# Side-chain swaps in a minibinder against glycerol-3-phosphate cytidylyltransferase

The target was glycerol-3-phosphate cytidylyltransferase from Myroides phaeus.

Target sequence: MKVGITFSPFYSLDAQYLAMLQDAKQHCDYLIVGLQTNPAKDHNYTEPATLSLTERFVQLNNCELIDEIIPYITEQDVEDIMRSFYINIRFVHKRYKDAFVAKDYCEAKNIAIEYFSL

Starting binder sequence: NDALELLEEFREKIYEIIDKSGNNSKIVEIVEERFEKMGKRFKRVLKDSGGDEETKKRVKKPAPRFLEFVAELLEEEDERRRRDRDDDRDRRRR

Predicted structure:
């Protein structure tokens, strides 16, 4: 079983994002989504989310492409999630190709990295 | 084994949070379904690994965040229900 993962606050799940998830499911059998539950506690976020946590969770739950939703808050949580499961492929937005959390771990463990754009 | 017992304790804590909130909305139903799916995945990972201690430690790490997440979802839904009740009262004149 090939397990894929992507991490985001998911402020929206528009047609472009759904198309990306559909493409991701061509590269894995089981798609995990890490949901950032409180972006305001990540010091990189200065504006409030446009959707509540509940709204973001419900829209993800309604997406049949997503097999599992795992909550996280911090960069350390992302590290912990990546190490807690046997992940085969990670989907990362191209704008973060120079730096994203747990990149070194992915490379050390030969976890495939697929970059996408919306 | 110990990891399966942890998952059962985690399940009990989720139901305690749900019960104390008095919230029986659709959100509760969704949370239960998502937790059961996660539990099946953890059981499979543990079974495939032969239950080694490193895998058990790794499966345990996400659990506290899931409890926090459930509590936050229920708190948001409770606040939304309060707001809806207050709005209904404000609209009613009779």
């Amino acid at each position: 079983m090939k397990v894929g993962i992507t991490f985001s606050p998911f402020y929206s799940l528009d047609a472009q994002y759904l198309a990306m998830l559909q493409d991701a499911k061509q590269h894995c059998d089981y798609l995990i989504v890490g949901l950032q539950t409180n972006p305001a506690k990540d010091h990189n976020y200065t504006e409030p989310a446009t959707l509540s946590l509940t709204e973001r969770f419900v829209q993800l739950n309604n997406c049949e492409l997503i097999d599992e939703i795992i909550p996280y808050i911090t960069e350390q949580d992302v590290e912990d999630i990546m190490r807690s499961f046997y992940i085969n492929i990670r989907f990362v937005h191209k704008r973060y190709k120079d730096a994203f959390v747990a990149k070194d771990y992915c490379e050390a463990k030969n976890i495939a990295i697929e970059y996408f754009s919306l | 084994n110990d990891a399966l017992e942890l998952l059962e304790e985690f399940r009990e804590k989720i139901y305690e949070i749900i019960d104390k909130s008095g919230n029986n909305s659709k959100i509760v139903e969704i949370v239960e379904e998502r937790f059961e799916k996660m539990g099946k995945r953890f059981k499979r990972v543990l079974k495939d690994s032969g239950g080694d201690e490193e895998t058990k430690k790794r499966v345990k790490k996400p659990a506290p965040r899931f409890l926090e997440f459930v509590a936050e979802l229920l708190e948001e839904e409770d606040e939304r229900r309060r707001r809806d009740r207050d709005d209904d009262r404000d609209r009613r004149r009779r």

All structures and binding effects described here were inferred by computation, not observed.

## Step 1: K61R

When it came to K61R, predicted binding stayed about where it was. The binder's K61, on helix 3, had rested against target D80, whereas arginine found no lasting partner despite keeping the positive charge. The starting design remained the baseline.

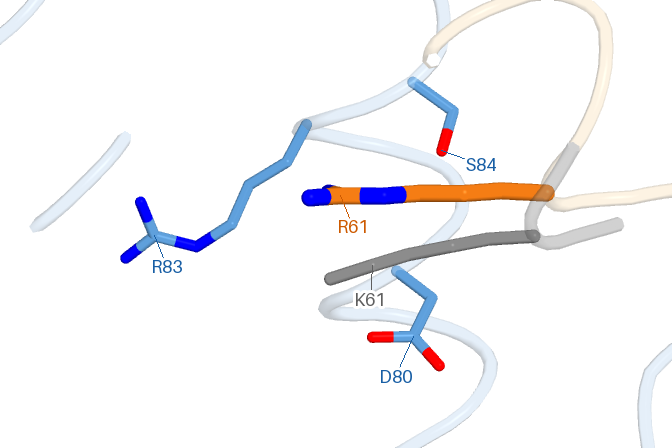
K61R beside target D80, R83 and S84, with the old side chain gray, the new one orange and target residues blue. These views use one predicted model apiece and draw its polar contacts as dashes; the description keeps to bonds found in a majority of the models.

## Step 2: R34Q

Due to R34Q, the modelled interaction was greatly reinforced. On binder helix 2, arginine had hydrogen-bonded to target N61 and the D67 backbone. Glutamine kept the packing against target F57 and I69 but bonded to the I69 backbone, while binder K37 gained contact with target E68. A shorter, neutral amide probably suited this strand better. The variant became the baseline.

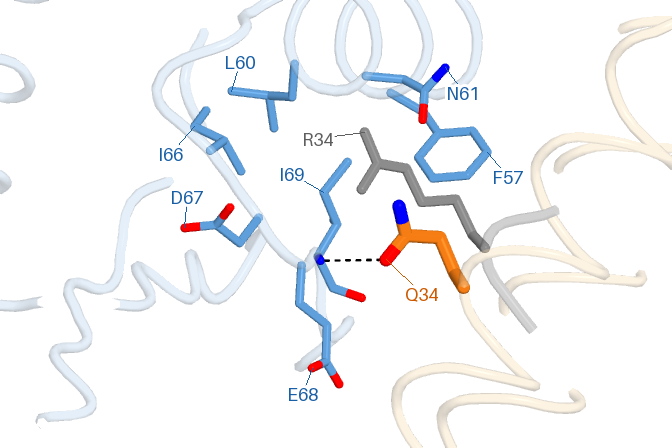
R34Q among target F57, N61, D67 and I69.

## Step 3: E72N and E76M

The outcome of E72N with E76M for predicted target engagement was a large loss. On binder helix 3, N72 fell away from target L53. M76 still touched L53 but could not reproduce glutamate's hydrogen bonds to the side chain and backbone of target T54. Either change could have contributed, and neither was kept.

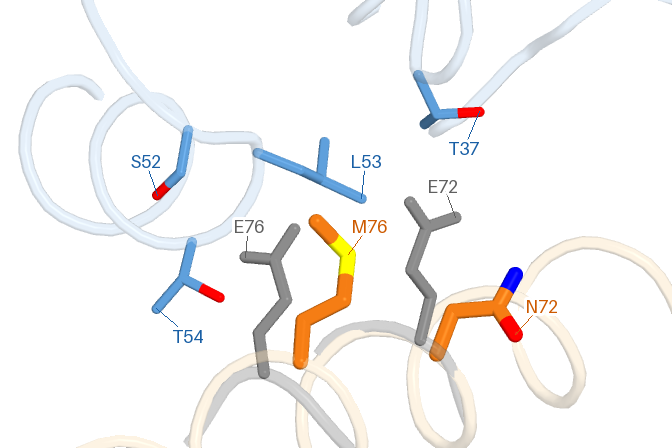
E72N and E76M near target S52, L53 and T54.

## Step 4: Q34M and K61H

On the matter of Q34M with K61H, predicted binding suffered. Methionine retained target F57 but lost the packing and backbone hydrogen bond at I69. Histidine left target D80 and only grazed S84 and F85. The binder also shifted, giving up contacts with target T54, N61 and R83, so the cause was hard to localize. The pair was discarded.

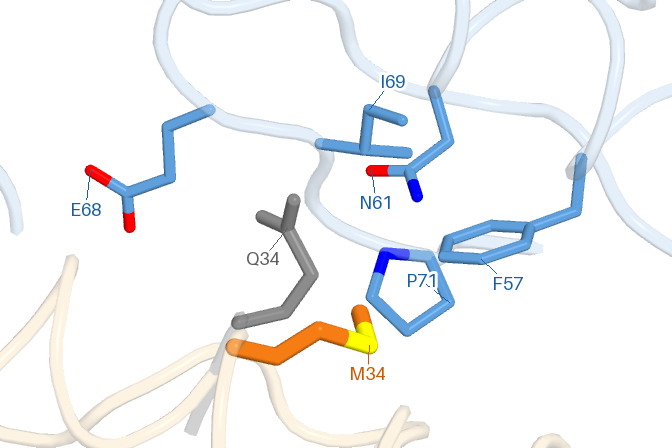
Q34M beside target F57, N61 and I69.

## Step 5: V31L and E76Q

The V31L/E76Q variant was predicted to be strongly affinity-lowering. Leucine, on binder helix 2, met target F57 as valine had. Q76 lost the hydrogen bonds to target T54 and scarcely reached L53. Glutamine resembles glutamate in size, so the missing charge may have mattered, although the added bulk at 31 could not be excluded. The baseline stood.

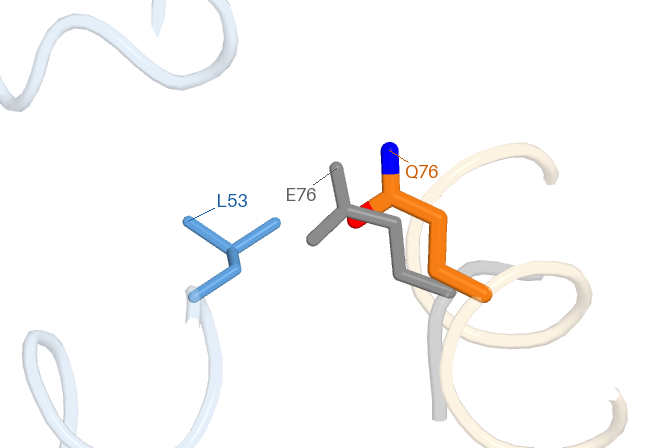
E76Q near target L53, with the old binder laid onto the new pose.

## Step 6: R41T and E72Q

When it came to R41T with E72Q, predicted binding got much worse, and both were dropped. The binder's R41, on helix 2, had lain against target I32 and F85 and formed a salt bridge with E68. Threonine kept F85 but lost I32 and offered E68 only a hydrogen bond. Binder Q72 still met target L53, making the lost charge pair a plausible, unproven cause.

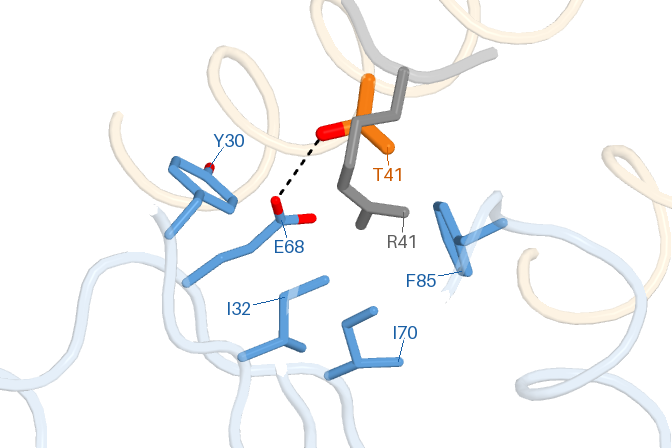
R41T among target I32, E68 and F85.

## Step 7: R41D and F42Y

Due to R41D with F42Y, the computed interaction was undermined. Aspartate replaced the salt bridge with a negative charge close to target E68, presumably a repulsive arrangement. Binder Y42 leaned on target F85 as phenylalanine had, and its separate effect was unknown. Neither swap was retained.

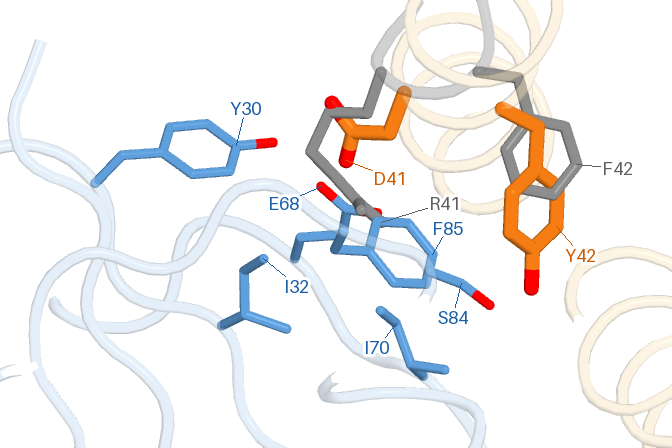
R41D and F42Y near target I32, E68 and F85.

## Step 8: V45F

The outcome of V45F for modelled engagement was a loss. Valine, on binder helix 2, had touched target Y86, while phenylalanine spread across R83, S84, F85 and Y86. The broader contact did not explain the decline, though the ring may have been too bulky here. Valine stayed.

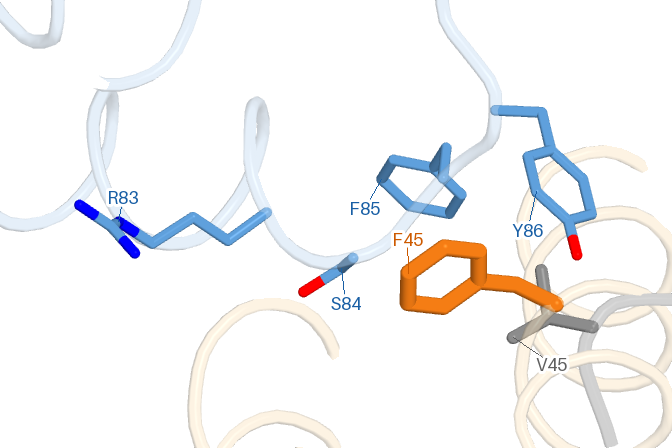
V45F against target R83, S84, F85 and Y86.

## Step 9: F69L and E72R

On the matter of F69L with E72R, predicted binding suffered. The binder's F69, on helix 3, had occupied a largely hydrophobic patch formed by target L35, T37, L53, F57 and P71. Leucine instead met target D77 and I81, while R72 left L53 for a salt bridge with D77. The new charge pair apparently could not offset leaving the patch, and the variant was set aside.

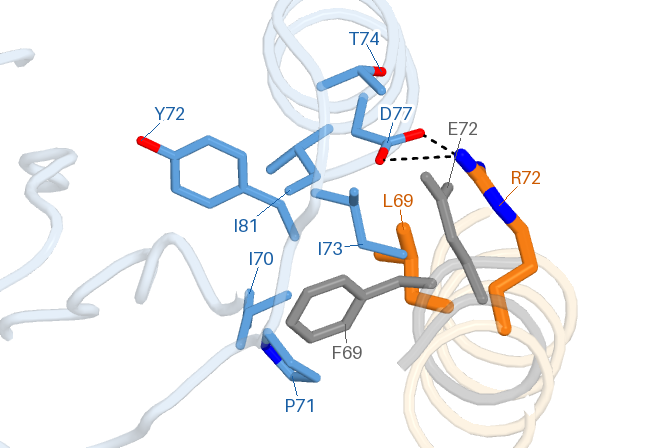
F69L and E72R near target P71, D77 and I81, with the old binder laid onto the new pose.

## Step 10: E76H

Variant E76H was predicted to be affinity-lowering and was not kept. Histidine lost glutamate's hydrogen bonds to target T54 and its contact with L53, and binder I27 also parted from T54. This single swap suggested that a carboxylate suited the site, where it could accept bonds from both backbone and hydroxyl.

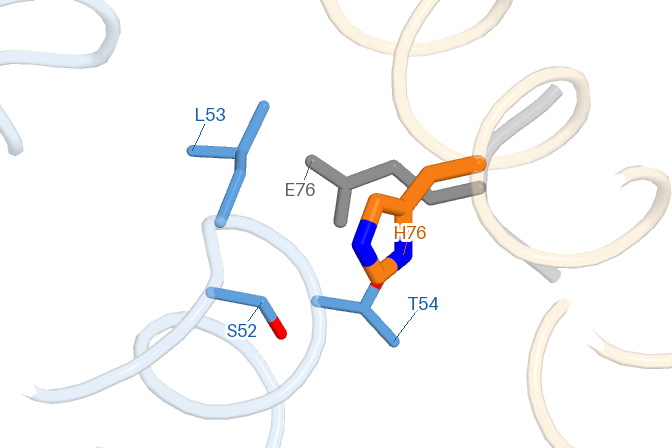
E76H beside target S52, L53 and T54.

## Step 11: F69L and E77L

When it came to F69L with E77L, predicted binding held roughly steady. This time binder L69 stayed on target L53, F57 and P71, though it lost L35 and T37. Binder L77 merely brushed target T54, where glutamate had made no stable contact. In this pairing, a smaller hydrophobe at 69 seemed tolerable, but the baseline was unchanged.

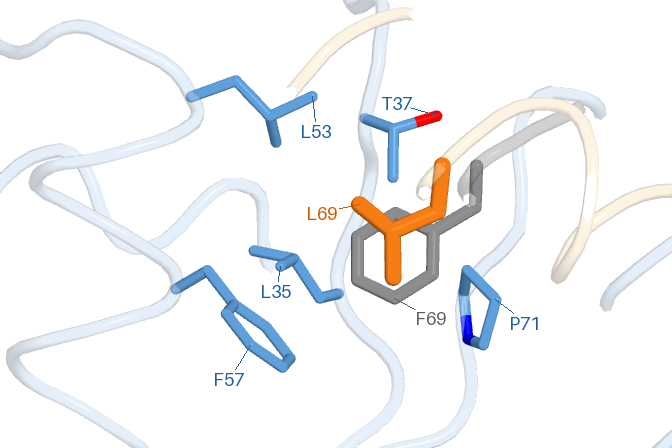
F69L among target L35, T37, L53, F57 and P71.

## Step 12: I30M and K61R

Due to I30M with K61R, the predicted interaction was reinforced. Methionine, on binder helix 2, kept isoleucine's contacts with target F57 and N61 and also reached V58, plausibly through its longer, flexible chain. Binder R61 rested on target D80 as lysine had. K61R had been neutral in step 1, but I30M was never tested alone. Both entered the baseline.

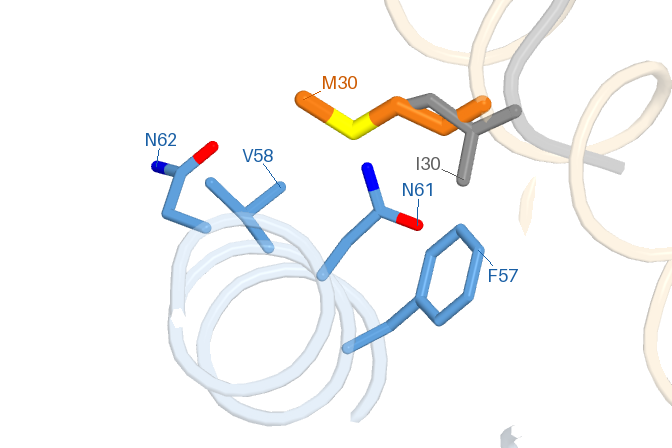
I30M against target F57, V58 and N61.

## Step 13: E72L

The outcome of E72L for predicted engagement was essentially no change. Leucine lay against target L53 just as glutamate had, suggesting that this contact needed no charge. The baseline kept glutamate.

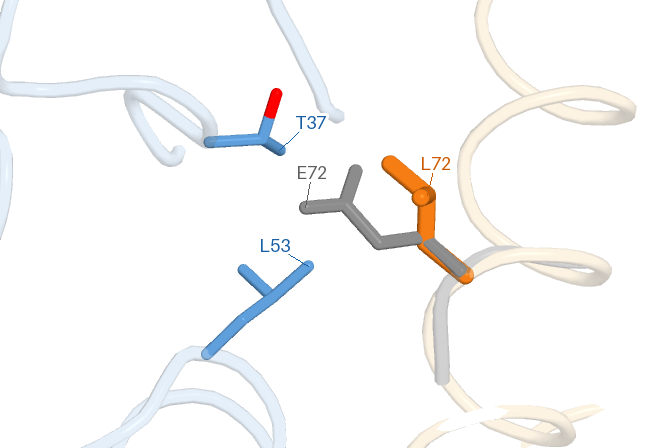
E72L near target T37 and L53.

## Step 14: K37V and R44F

On the matter of K37V with R44F, modelled binding suffered. On binder helix 2, valine still touched target E68 but lost lysine's packing and backbone hydrogen bond at D67. F44 met target M1 as arginine had. Removing positive charge near the acidic D67 and E68 may have been costly, and the pair was discarded.

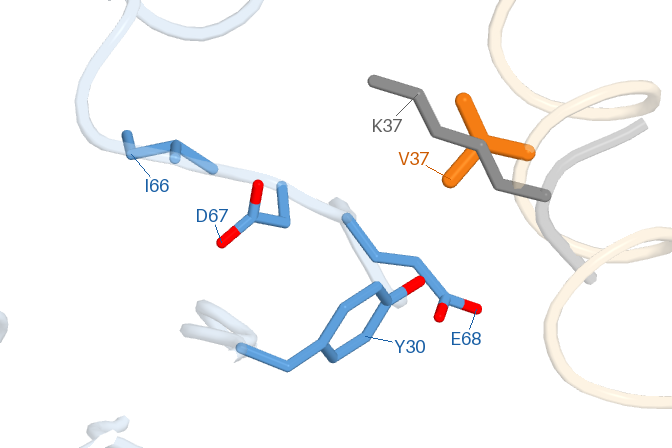
K37V beside target D67 and E68.

## Step 15: R65N

Variant R65N was predicted to be strongly affinity-lowering. Arginine, on binder helix 3, had lain along target I73 and formed a salt bridge with D77. Asparagine managed only a hydrogen bond to D77, and binder F69 lost target T37. Both length and charge probably mattered, and arginine stayed.

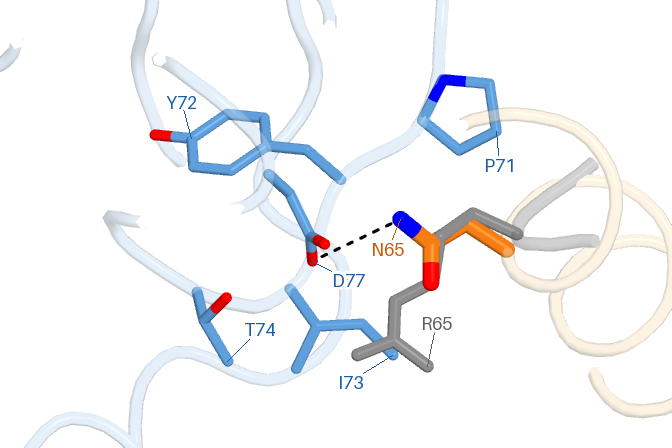
R65N near target I73 and D77.

## Step 16: K26R and M38T

When it came to K26R with M38T, predicted binding got much worse. On binder helix 2, neither residue at 26 engaged the target consistently. T38 hydrogen-bonded to target E68, which methionine had only skimmed, but contacts from binder M30 to V58, K37 to D67 and R44 to M1 disappeared. Those losses may have outweighed the contacts gained, and the baseline stood.

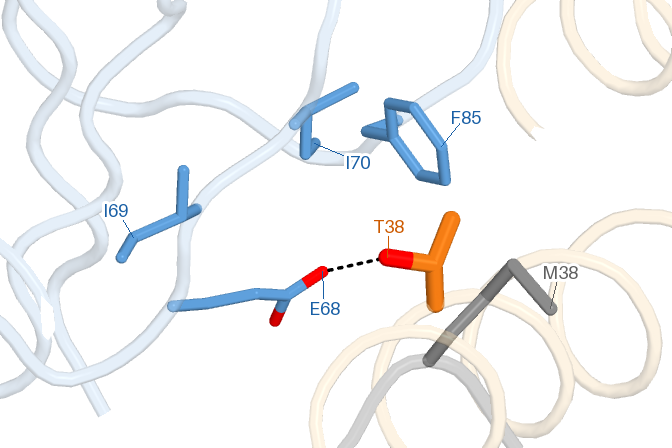
M38T near target E68, I70 and F85.

## Step 17: M38T and V45F

Due to M38T with V45F, the computed interaction was severely undermined. Threonine again bonded to target E68, now also touching I70 and F85, and phenylalanine again covered R83 through Y86. Binder M30, K37 and R44 lost the same contacts as in step 16, hinting that T38 disturbed the seating of helix 2. V45F had also been unfavorable alone, and neither was kept.

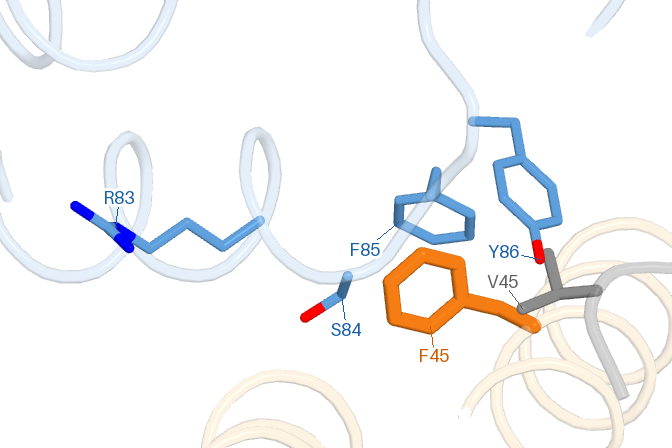
V45F alongside target R83, S84, F85 and Y86.

## Step 18: E68K

The outcome of E68K for predicted engagement was a loss. This binder position, on helix 3, hardly reached target I73 with either side chain. Elsewhere, binder V45 parted from target F85 and binder P62 from I81, but the local contacts offered no explanation. Glutamate stayed.

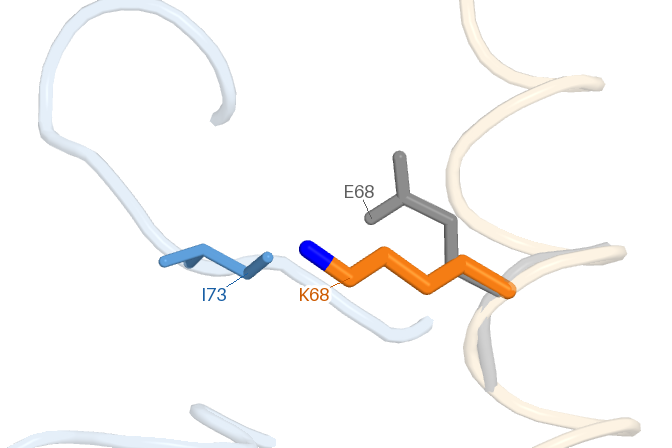
Binder swap E68K near target I73.

## Step 19: E16A

On the matter of E16A, predicted binding was essentially unaffected. Neither side chain at this position on binder helix 1 held any contact with the target, and the swap was not adopted.

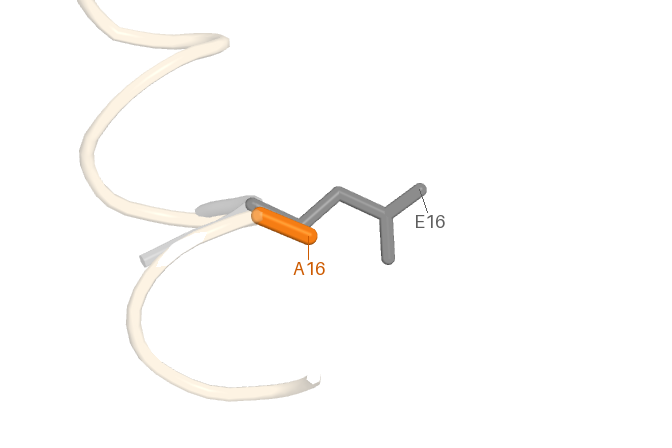
E16A, with no target residue close enough to be drawn.

## The resulting design

The best design carried I30M, R34Q and K61R. It was predicted to bind far better than the start, with a confidently modelled interface.

Final binder sequence: NDALELLEEFREKIYEIIDKSGNNSKIVEMVEEQFEKMGKRFKRVLKDSGGDEETKKRVKRPAPRFLEFVAELLEEEDERRRRDRDDDRDRRRR

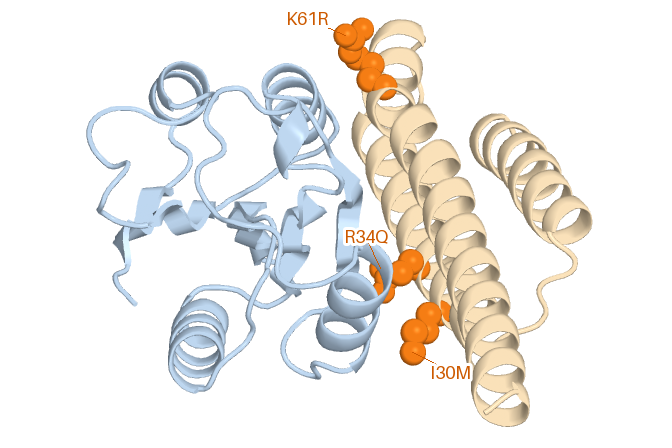
The final complex, with the target pale blue, the binder pale orange and the side chains that differ from the start as orange spheres.

## What the predictions favored

The predictions favored hydrophobic packing around target L53, F57 and P71, supplied by binder M30, F69 and L73. Leucine at 69 was tolerated when it stayed on that patch, and position 72 accepted either glutamate or leucine.

Around this patch, the models preferred specific polar partners. Binder position 34 was best served by glutamine, which in the final complex bonded to target N61 and the I69 backbone. Position 76 called for glutamate against target T54. Long, positive side chains suited the target's acidic residues, with binder K37 at D67, R41 at E68 and R65 at D77.

Changes to avoid, on these predictions, were shortening or neutralizing those basic residues, replacing binder E76, and introducing phenylalanine at 45 or lysine at 68. Threonine at 38 and aspartate at 41 were also suspect, though seen only in pairs. Extra contacts alone did not ensure a predicted gain, especially when established ones were lost.